# Designing a minibinder against a SnoaL-like protein

The target is a SnoaL-like domain-containing protein from Phanerochaete sordida, possibly just one domain of it: MSTEPVFLTLANWAELRLQSVFTARDQEAFDNAFDALVAPHAVITVNGTKTSRAEYKTLLRSEEQNESSGDVAFKGTVEVVKNGKALVPTGDVGVFFEATIRYQLALWSNIVTASMNLVVENVDGEPEFDSRKATKINQVFTYLQSNIQ

The starting binder has 94 residues: STYIEKLLAQIALSFNDVVDYYKMGGMSVEEALEKLRAILDYLLERVEDATPEEIRMAIEVARRLREKHSDFEREHGELGEIFEDFFRKIGKLL

A model of the two together, with the target as the first chain:
Amino acid sequence: MSTEPVFLTLANWAELRLQSVFTARDQEAFDNAFDALVAPHAVITVNGTKTSRAEYKTLLRSEEQNESSGDVAFKGTVEVVKNGKALVPTGDVGVFFEATIRYQLALWSNIVTASMNLVVENVDGEPEFDSRKATKINQVFTYLQSNIQ
Amino acid sequence: STYIEKLLAQIALSFNDVVDYYKMGGMSVEEALEKLRAILDYLLERVEDATPEEIRMAIEVARRLREKHSDFEREHGELGEIFEDFFRKIGKLL
């Protein structure tokens, strides 16, 4: 069992953290969600290109966004737990999702389709406490424009 | 921060995560309620030998969690029963 009483499974953790990022209503909520998902030293690749943490953060939410009504739909999630029966399950997560990003001025929206592989580690090293973050992210994504016409 | 402060922060994180994951459609209400009870039972186990001050801190965290999720409790009264059971049990430690 990955968590006997108190911890989300690795897959559920990943989905929730991604949900929080894409549905954040303002910059503060986004900053908190991003920091809860992405480790300070995370190694990130987007569409085959190594991407700094700061660049990745801006890719996920531009500074010009006001409050958004973003949505996310998870189409598939796979986990490989690598720390056995530890209380806080860690390892690899593959997730396929669609996200809709709407700008407050309602001029247009983007539908993002993404496949993402995450390496998730407990970054504080205390096995009784959940300090899970993605330490490696490999993301492939594209987008479909809507409402521009 | 002390062990109790870390524990209480973890309890709040776990509780909020379960409620949030339920609200995004990730689990049934029955599964969510089972996990929320398990989180409070875990807290009870971890404070069994705690000082009275630490026990009062745990009670306060649970009260704040109940207030924060009052919408859930209104819709699903079983959560209220879970909290009342917790408060009865933890009160015996004082």
């Amino acid at each position: 069992m990955s968590t006997e009483p108190v911890f989300l499974t690795l897959a559920n953790w990943a989905e929730l953290r991604l949900q929080s990022v894409f549905t954040a209503r303002d910059q503060e909520a986004f900053d908190n969600a991003f920091d809860a998902l992405v480790a300070p030293h995370a190694v990130i690749t987007v569409n085959g290109t190594k991407t700094s943490r700061a660049e990745y953060k801006t890719l996920l939410r531009s500074e010009e966004q006001n409050e958004s009504s973003g949505d996310v739909a998870f189409k598939g999630t796979v986990e490989v737990v690598k720390n056995g029966k530890a209380l806080v399950p860690t390892g690899d997560v593959g997730v396929f999702f669609e996200a809709t990003i709407r700008y407050q001025l309602a001029l247009w929206s983007n539908i993002v389709t993404a496949s993402m592989n995450l390496v998730v580690e407990n970054v504080d090293g205390e096995p009784e406490f959940d300090s899970r973050k993605a330490t490696k992210i490999n993301q492939v994504f594209t987008y479909l424009q809507s409402n521009i016409q | 921060s002390t062990y109790i402060e870390k524990l209480l922060a973890q309890i709040a994180l776990s509780f909020n995560d379960v409620v949030d994951y339920y609200k995004m459609g990730g689990m049934s209400v029955e599964e969510a309620l089972e996990k929320l009870r398990a989180i409070l039972d875990y807290l009870l186990e971890r404070v069994e030998d705690a000082t009275p001050e630490e026990i009062r801190m745990a009670i306060e965290v649970a009260r704040r969690l109940r207030e924060k999720h009052s919408d859930f409790e209104r819709e699903h009264g079983e959560l209220g029963e879970i909290f009342e059971d917790f408060f009865r049990k933890i009160g015996k430690l004082l």

The site combines a target loop around P5 to L8, a helical stretch carrying N12, E15, L16, R17 and Q19, and another loop bearing E126, F129 and D130. Binder helix 1 spans all three, while helix 2 rests against target P5 and V6.

The structures and outcomes here are all computed, so read every binding effect as a prediction. Each variant is built from and compared with the reference, meaning the best design so far.

## 1. D17→Q

D17→Q, in helix 1, is predicted to make the binder far less sticky toward the target. In the reference, binder D17 lies against target L8 and L16 and forms a salt bridge with target R17, although it also sits near the like charge of target D130.

Glutamine removes both the attraction and the repulsion. The variant has no reliable docked arrangement to inspect, but a reasonable inference is that the salt bridge matters more. D17 stays.

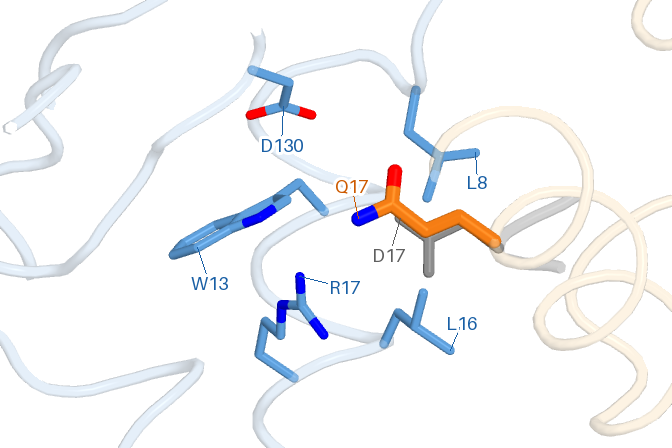
Binder D17→Q, with the old side chain in gray, the new one in orange, and target L8, W13, L16, R17 and D130 in blue. Here and below, any dashes link polar atoms that lie close in one sampled model; the text follows the consensus of the predictions, so the two can differ.

## 2. Y3→F and K6→I

Together, Y3→F and K6→I near the start of helix 1 disfavor binding in the model. Both positions still touch target F129, but isoleucine cannot replace the salt bridge from binder K6 to target E126. Contact with target F7 also passes from binder Q10 to S14.

The missing charge pair is the likeliest cost, though the effect of removing the tyrosine hydroxyl cannot be separated out. Neither swap is kept.

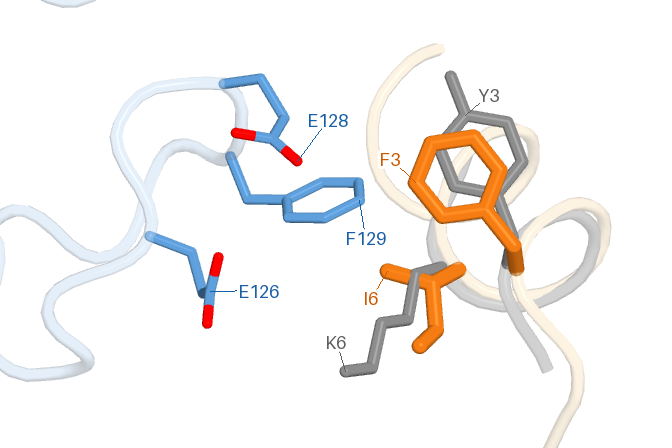
Binder Y3→F and K6→I beside target E126, E128 and F129.

## 3. Q10→V

Evaluating Q10→V in helix 1 gives a prediction that it hurts binding. Binder Q10 rests on target F7, F129 and D130 and hydrogen-bonds to the D130 backbone. Valine keeps the two aromatic neighbors but loses D130 entirely, probably because it is too short.

Elsewhere, binder S14 and Y21 pick up target F7 and L8 respectively, while binder E34 comes near the like charge of target E4. The starting design remains the reference.

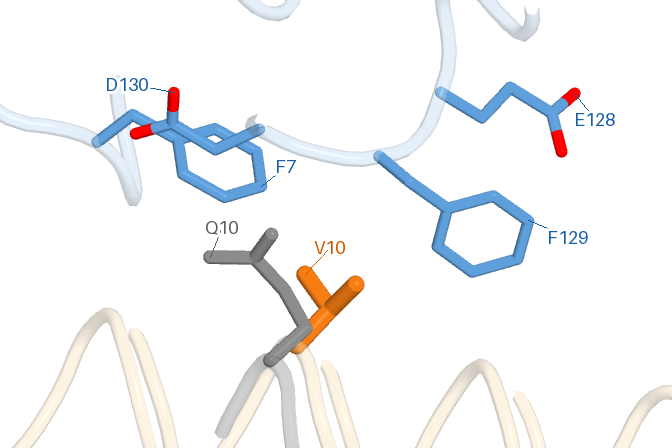
Binder Q10→V among target F7, E128, F129 and D130.

## 4. D20→L and M24→L

Next are D20→L and M24→L, late in helix 1. Predicted call: sharply reduced binding. Binder D20 only grazes target L16, whereas binder M24 nestles among target E15, L16, Q19 and F74.

The variant cannot be placed on the target with confidence. Branched leucine may fit poorly where flexible methionine sits, or losing the aspartate may matter, and this pair cannot tell us which. Both swaps are dropped.

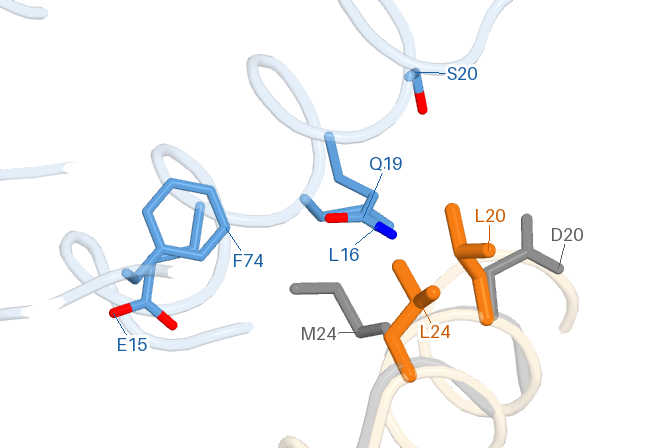
Binder D20→L and M24→L, laid onto the earlier design's pose, with target E15, L16, Q19, S20 and F74.

## 5. Y42→F

Y42→F, in helix 2, leaves the modeled binder about as sticky as before. Either ring lies against target V6, suggesting that the hydroxyl adds little here.

Binder Y3 gains a hydrogen bond to target E128 and binder Y21 meets target L8, while binder S14 loses its hydrogen bond to the target V6 backbone. With no clear net benefit, the reference keeps Y42.

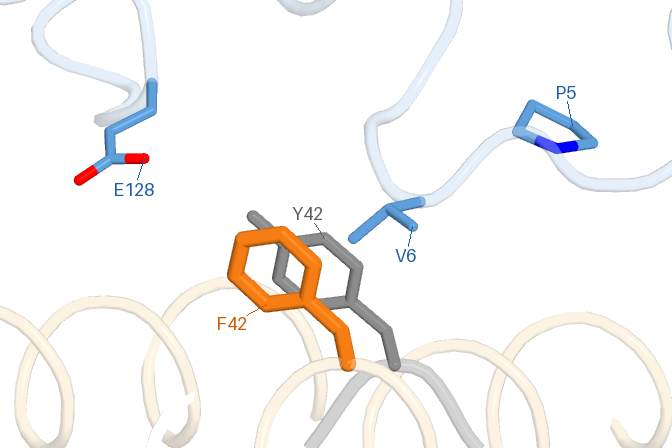
Binder Y42→F near target P5, V6 and E128.

## 6. K6→R and K35→R

K6→R in helix 1 and K35→R in helix 2 jointly favor predicted binding. Binder R6 does what lysine did, pairing with target E126 and leaning on target F129. Binder K35 only brushed target P5, while R35 lightly skims target E4, P5, F7, L8, T9 and N12. Binder S14 loses its hydrogen bond to the target V6 backbone.

Arginine's longer reach and broad charged group may suit these surfaces, but the contacts do not clearly explain the gain or assign it to one swap. This variant becomes the reference.

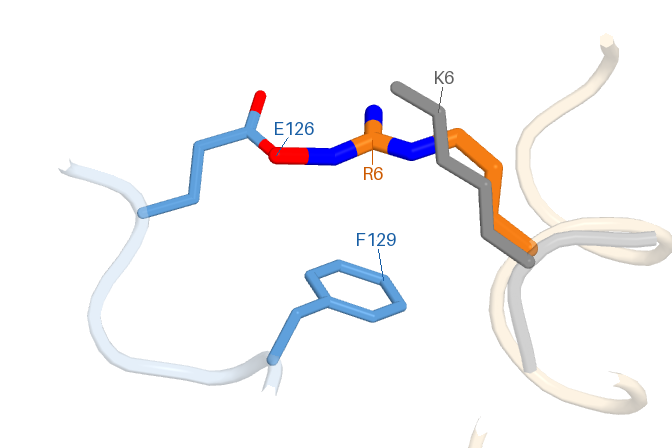
Binder K6→R alongside target E126 and F129.

## 7. L7→M and I39→F

When binding is computed for L7→M in helix 1 plus I39→F in helix 2, the pair neither helps nor hurts appreciably. Binder M7 settles onto target F129, which L7 hardly reached. Binder F39 covers target P5, V6 and F7, where I39 met only V6.

Other contacts shift too. Among the gains is a salt bridge from binder R6 to target D124, but binder Q10 loses packing against target F7 and D130, and binder D17 against target L8. These changes may simply cancel, and neither swap carries forward.

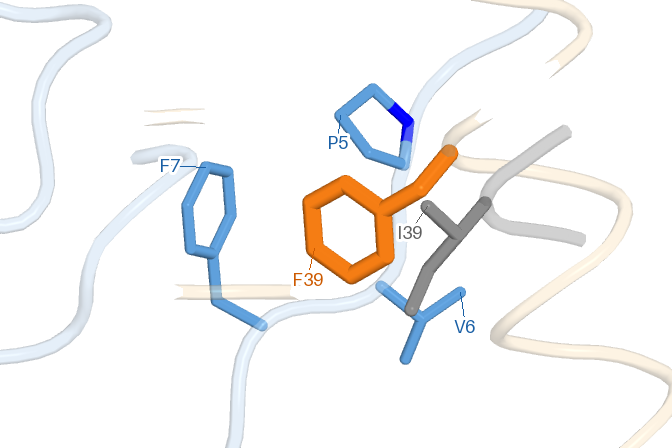
Binder I39→F next to target P5, V6 and F7.

## 8. H76→N

Now take H76→N. Predicted call: essentially no effect on binding. This position lies in a binder loop, and neither histidine nor asparagine makes lasting contact with the target, which fits the neutral result. The reference retains H76.

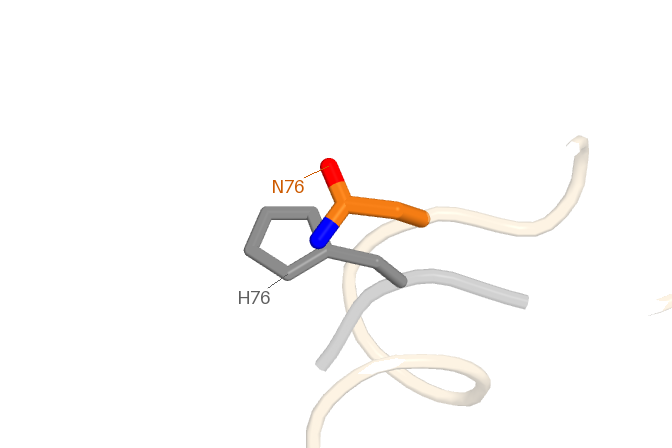
Binder H76→N, with no target residue close enough to be drawn.

## 9. Q10→F

Q10→F is expected to render the binder stickier toward the target. Phenylalanine gives up the hydrogen bond to the target D130 backbone, yet still lies against target F7, F129 and D130 and adds V88. Set beside the valine result, this suggests that filling this largely hydrophobic spot matters more than the hydrogen bond.

Binder L7 and S14 also gain target F129 and F7 respectively, and binder R35 hydrogen-bonds to target N12. Binder A38 and Y42 let go of target E4 and V6. F10 joins the reference.

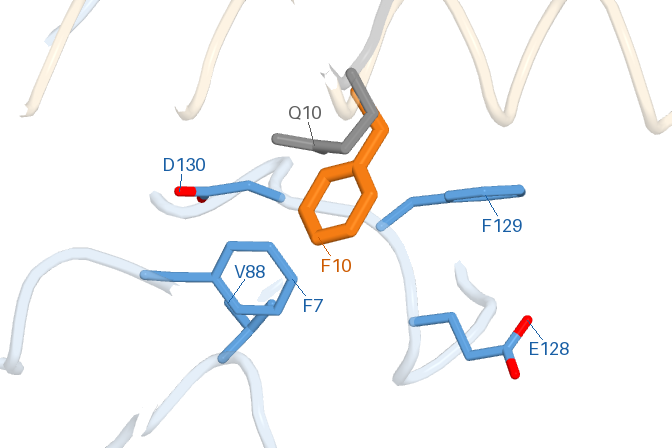
Binder Q10→F among target F7, V88, E128, F129 and D130.

## 10. T2→S and S14→Q

T2→S in the binder's opening loop, combined with S14→Q in helix 1, favors binding in the model. Position 2 has no persistent target contact either way. Binder Q14 keeps serine's contact with target F7 and, being longer, also hydrogen-bonds to target D130. Binder V18 now meets target L8, and binder A38 meets target F7.

Q14 is the more plausible contributor, although it is not tested alone. Both swaps enter the reference.

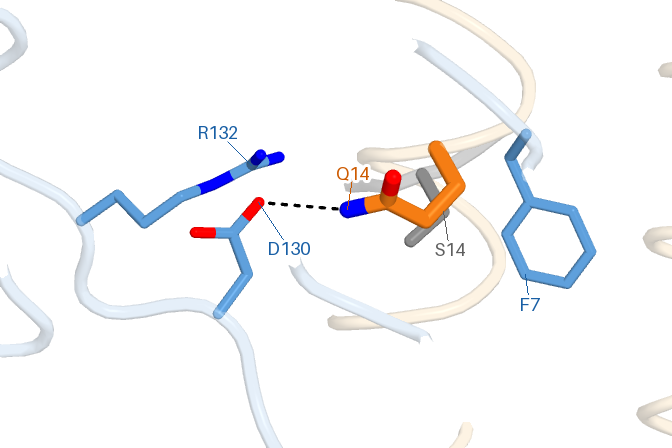
Binder S14→Q with target F7, D130 and R132.

## 11. V18→P and Y21→F

On evaluation, V18→P and Y21→F in helix 1 badly hurt predicted binding. In the reference both residues touch target L8, and binder Y21 also rests on target N12 and hydrogen-bonds to target N12 and E15.

No dependable complex emerges for the variant. Proline tends to disrupt a helix, and phenylalanine lacks tyrosine's hydrogen-bonding hydroxyl, so either or both could be responsible. The reference is unchanged.

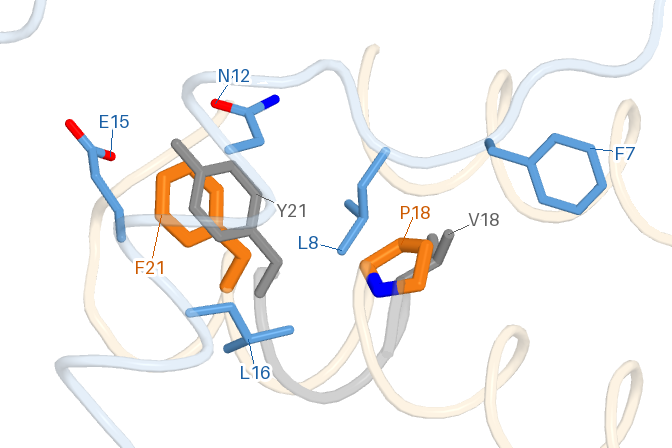
Binder V18→P and Y21→F near target F7, L8, N12, E15 and L16.

## 12. R6→K and R35→Q

Consider R6→K in helix 1 with R35→Q in helix 2. Predicted call: reduced binding. Binder K6 still touches target F129 but misses the salt bridge to target E126, even though lysine makes it in the starting design.

Binder Q35 preserves the packing and backbone hydrogen bond at target F7, while trading a hydrogen bond to target N12 for one to the target V6 backbone. Either lost interaction could explain the decline. Both arginines stay.

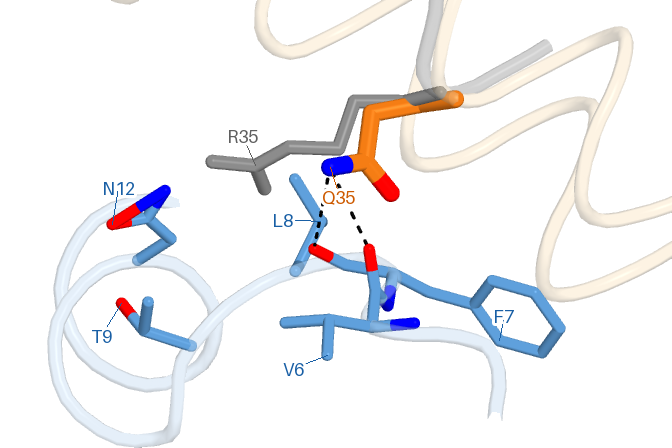
Binder R35→Q beside target V6, F7, L8, T9 and N12.

## 13. I39→K

I39→K, in helix 2, makes the binder much less sticky in the prediction. In the current reference, binder I39 sits against the ring of target F7. The variant's placement is too uncertain to read contacts from.

Burying a charge against a nonpolar surface is the probable problem, consistent with hydrophobic phenylalanine being tolerated here in variant 7. I39 is retained.

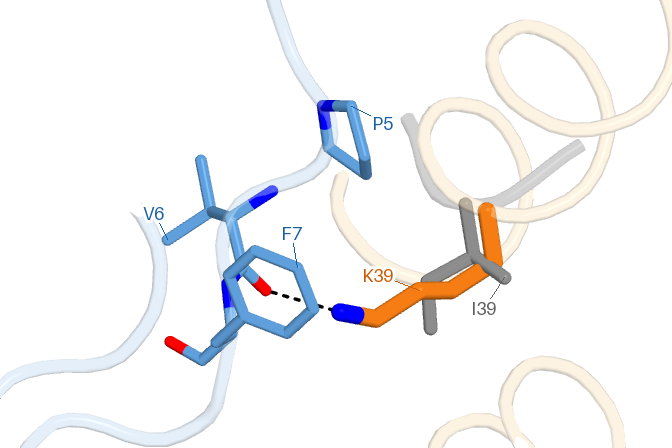
Binder I39→K with target P5, V6 and F7.

## 14. M24→I and Y42→E

Within the binding region, M24→I in helix 1 and Y42→E in helix 2 are computed to disfavor binding. Binder I24 holds on to target L16 and Q19 but loses target E15 and F74, which methionine reached. Binder E42 touches target F7 and L87 as tyrosine did, but puts a charge beside those greasy side chains.

Binder F10, R35 and A38 also lose their respective links to target L87, N12 and F7. Shorter reach and misplaced charge may both contribute, and neither swap is adopted.

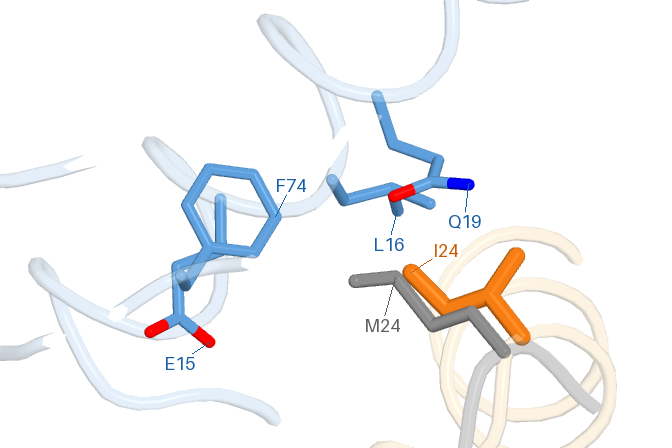
Binder M24→I near target E15, L16, Q19 and F74.

## 15. F10→M

Modeling F10→M in helix 1 indicates that it severely hurts binding. Binder F10 contacts target F7, L87, V88, F129 and D130, of which methionine keeps only F7 and F129. Hydrophobicity alone seems insufficient without the ring's broad shape.

The effects spread: binder M24 loses target E15, and binder R35 loses its packing against target F7 and its hydrogen bond to target N12. New contacts from binder I39 and Y42 to target V6 apparently do not compensate. F10 stays.

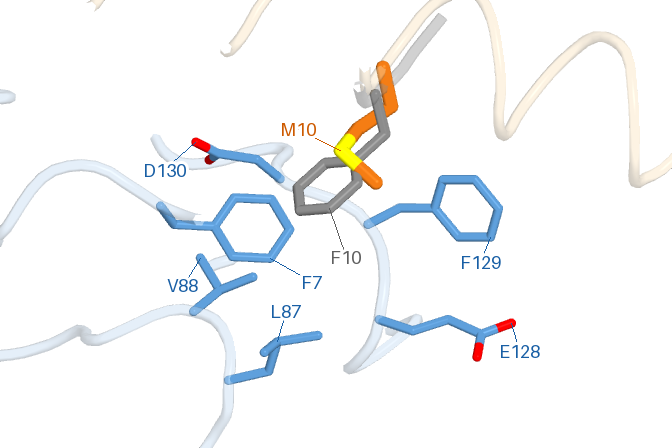
Binder F10→M among target F7, L87, V88, E128, F129 and D130.

## The final design and what the target wants

The best design is variant 10, which carries T2→S, K6→R, Q10→F, S14→Q and K35→R. It is predicted to bind far better than the start, with a confidently modeled interface.

Final sequence: SSYIERLLAFIALQFNDVVDYYKMGGMSVEEALERLRAILDYLLERVEDATPEEIRMAIEVARRLREKHSDFEREHGELGEIFEDFFRKIGKLL

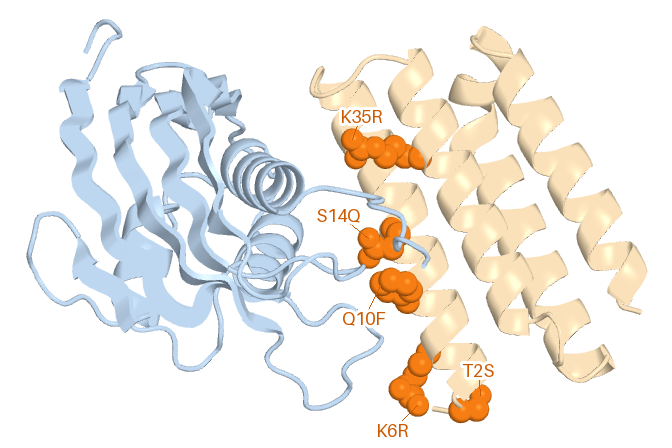
The whole final complex, with the target in pale blue, the binder in pale orange, and side chains that differ from the start as orange spheres.

The predictions favor a hydrophobic center built around an aromatic ring at binder position 10, reaching target F7, L87, V88 and F129. Binder Y3 and L7 add cover for target F129, while binder A38, I39 and Y42 gather around target F7. Farther along helix 1, binder V18 meets target L8, and the long, flexible binder M24 extends to target F74.

Around that center, the models favor matched polar partners: an acid at binder 17 for target R17, tyrosine at binder 21 for target N12 and E15, and glutamine at binder 14 for target D130. They also favor arginines at binder 6 and 35, the first for target E126 and the second for target N12 and the F7 backbone. The preferences at binder 10, 17 and 39 rest on single swaps, so they are firmer than those drawn from pairs or contacts alone.

The predictions argue against neutralizing binder D17, putting valine or methionine at 10, or placing lysine at 39. Paired swaps also caution against proline within helix 1, branched replacements for M24, and glutamate at 42. Extra contacts are not enough on their own, since a gain in one place can come with losses across the interface.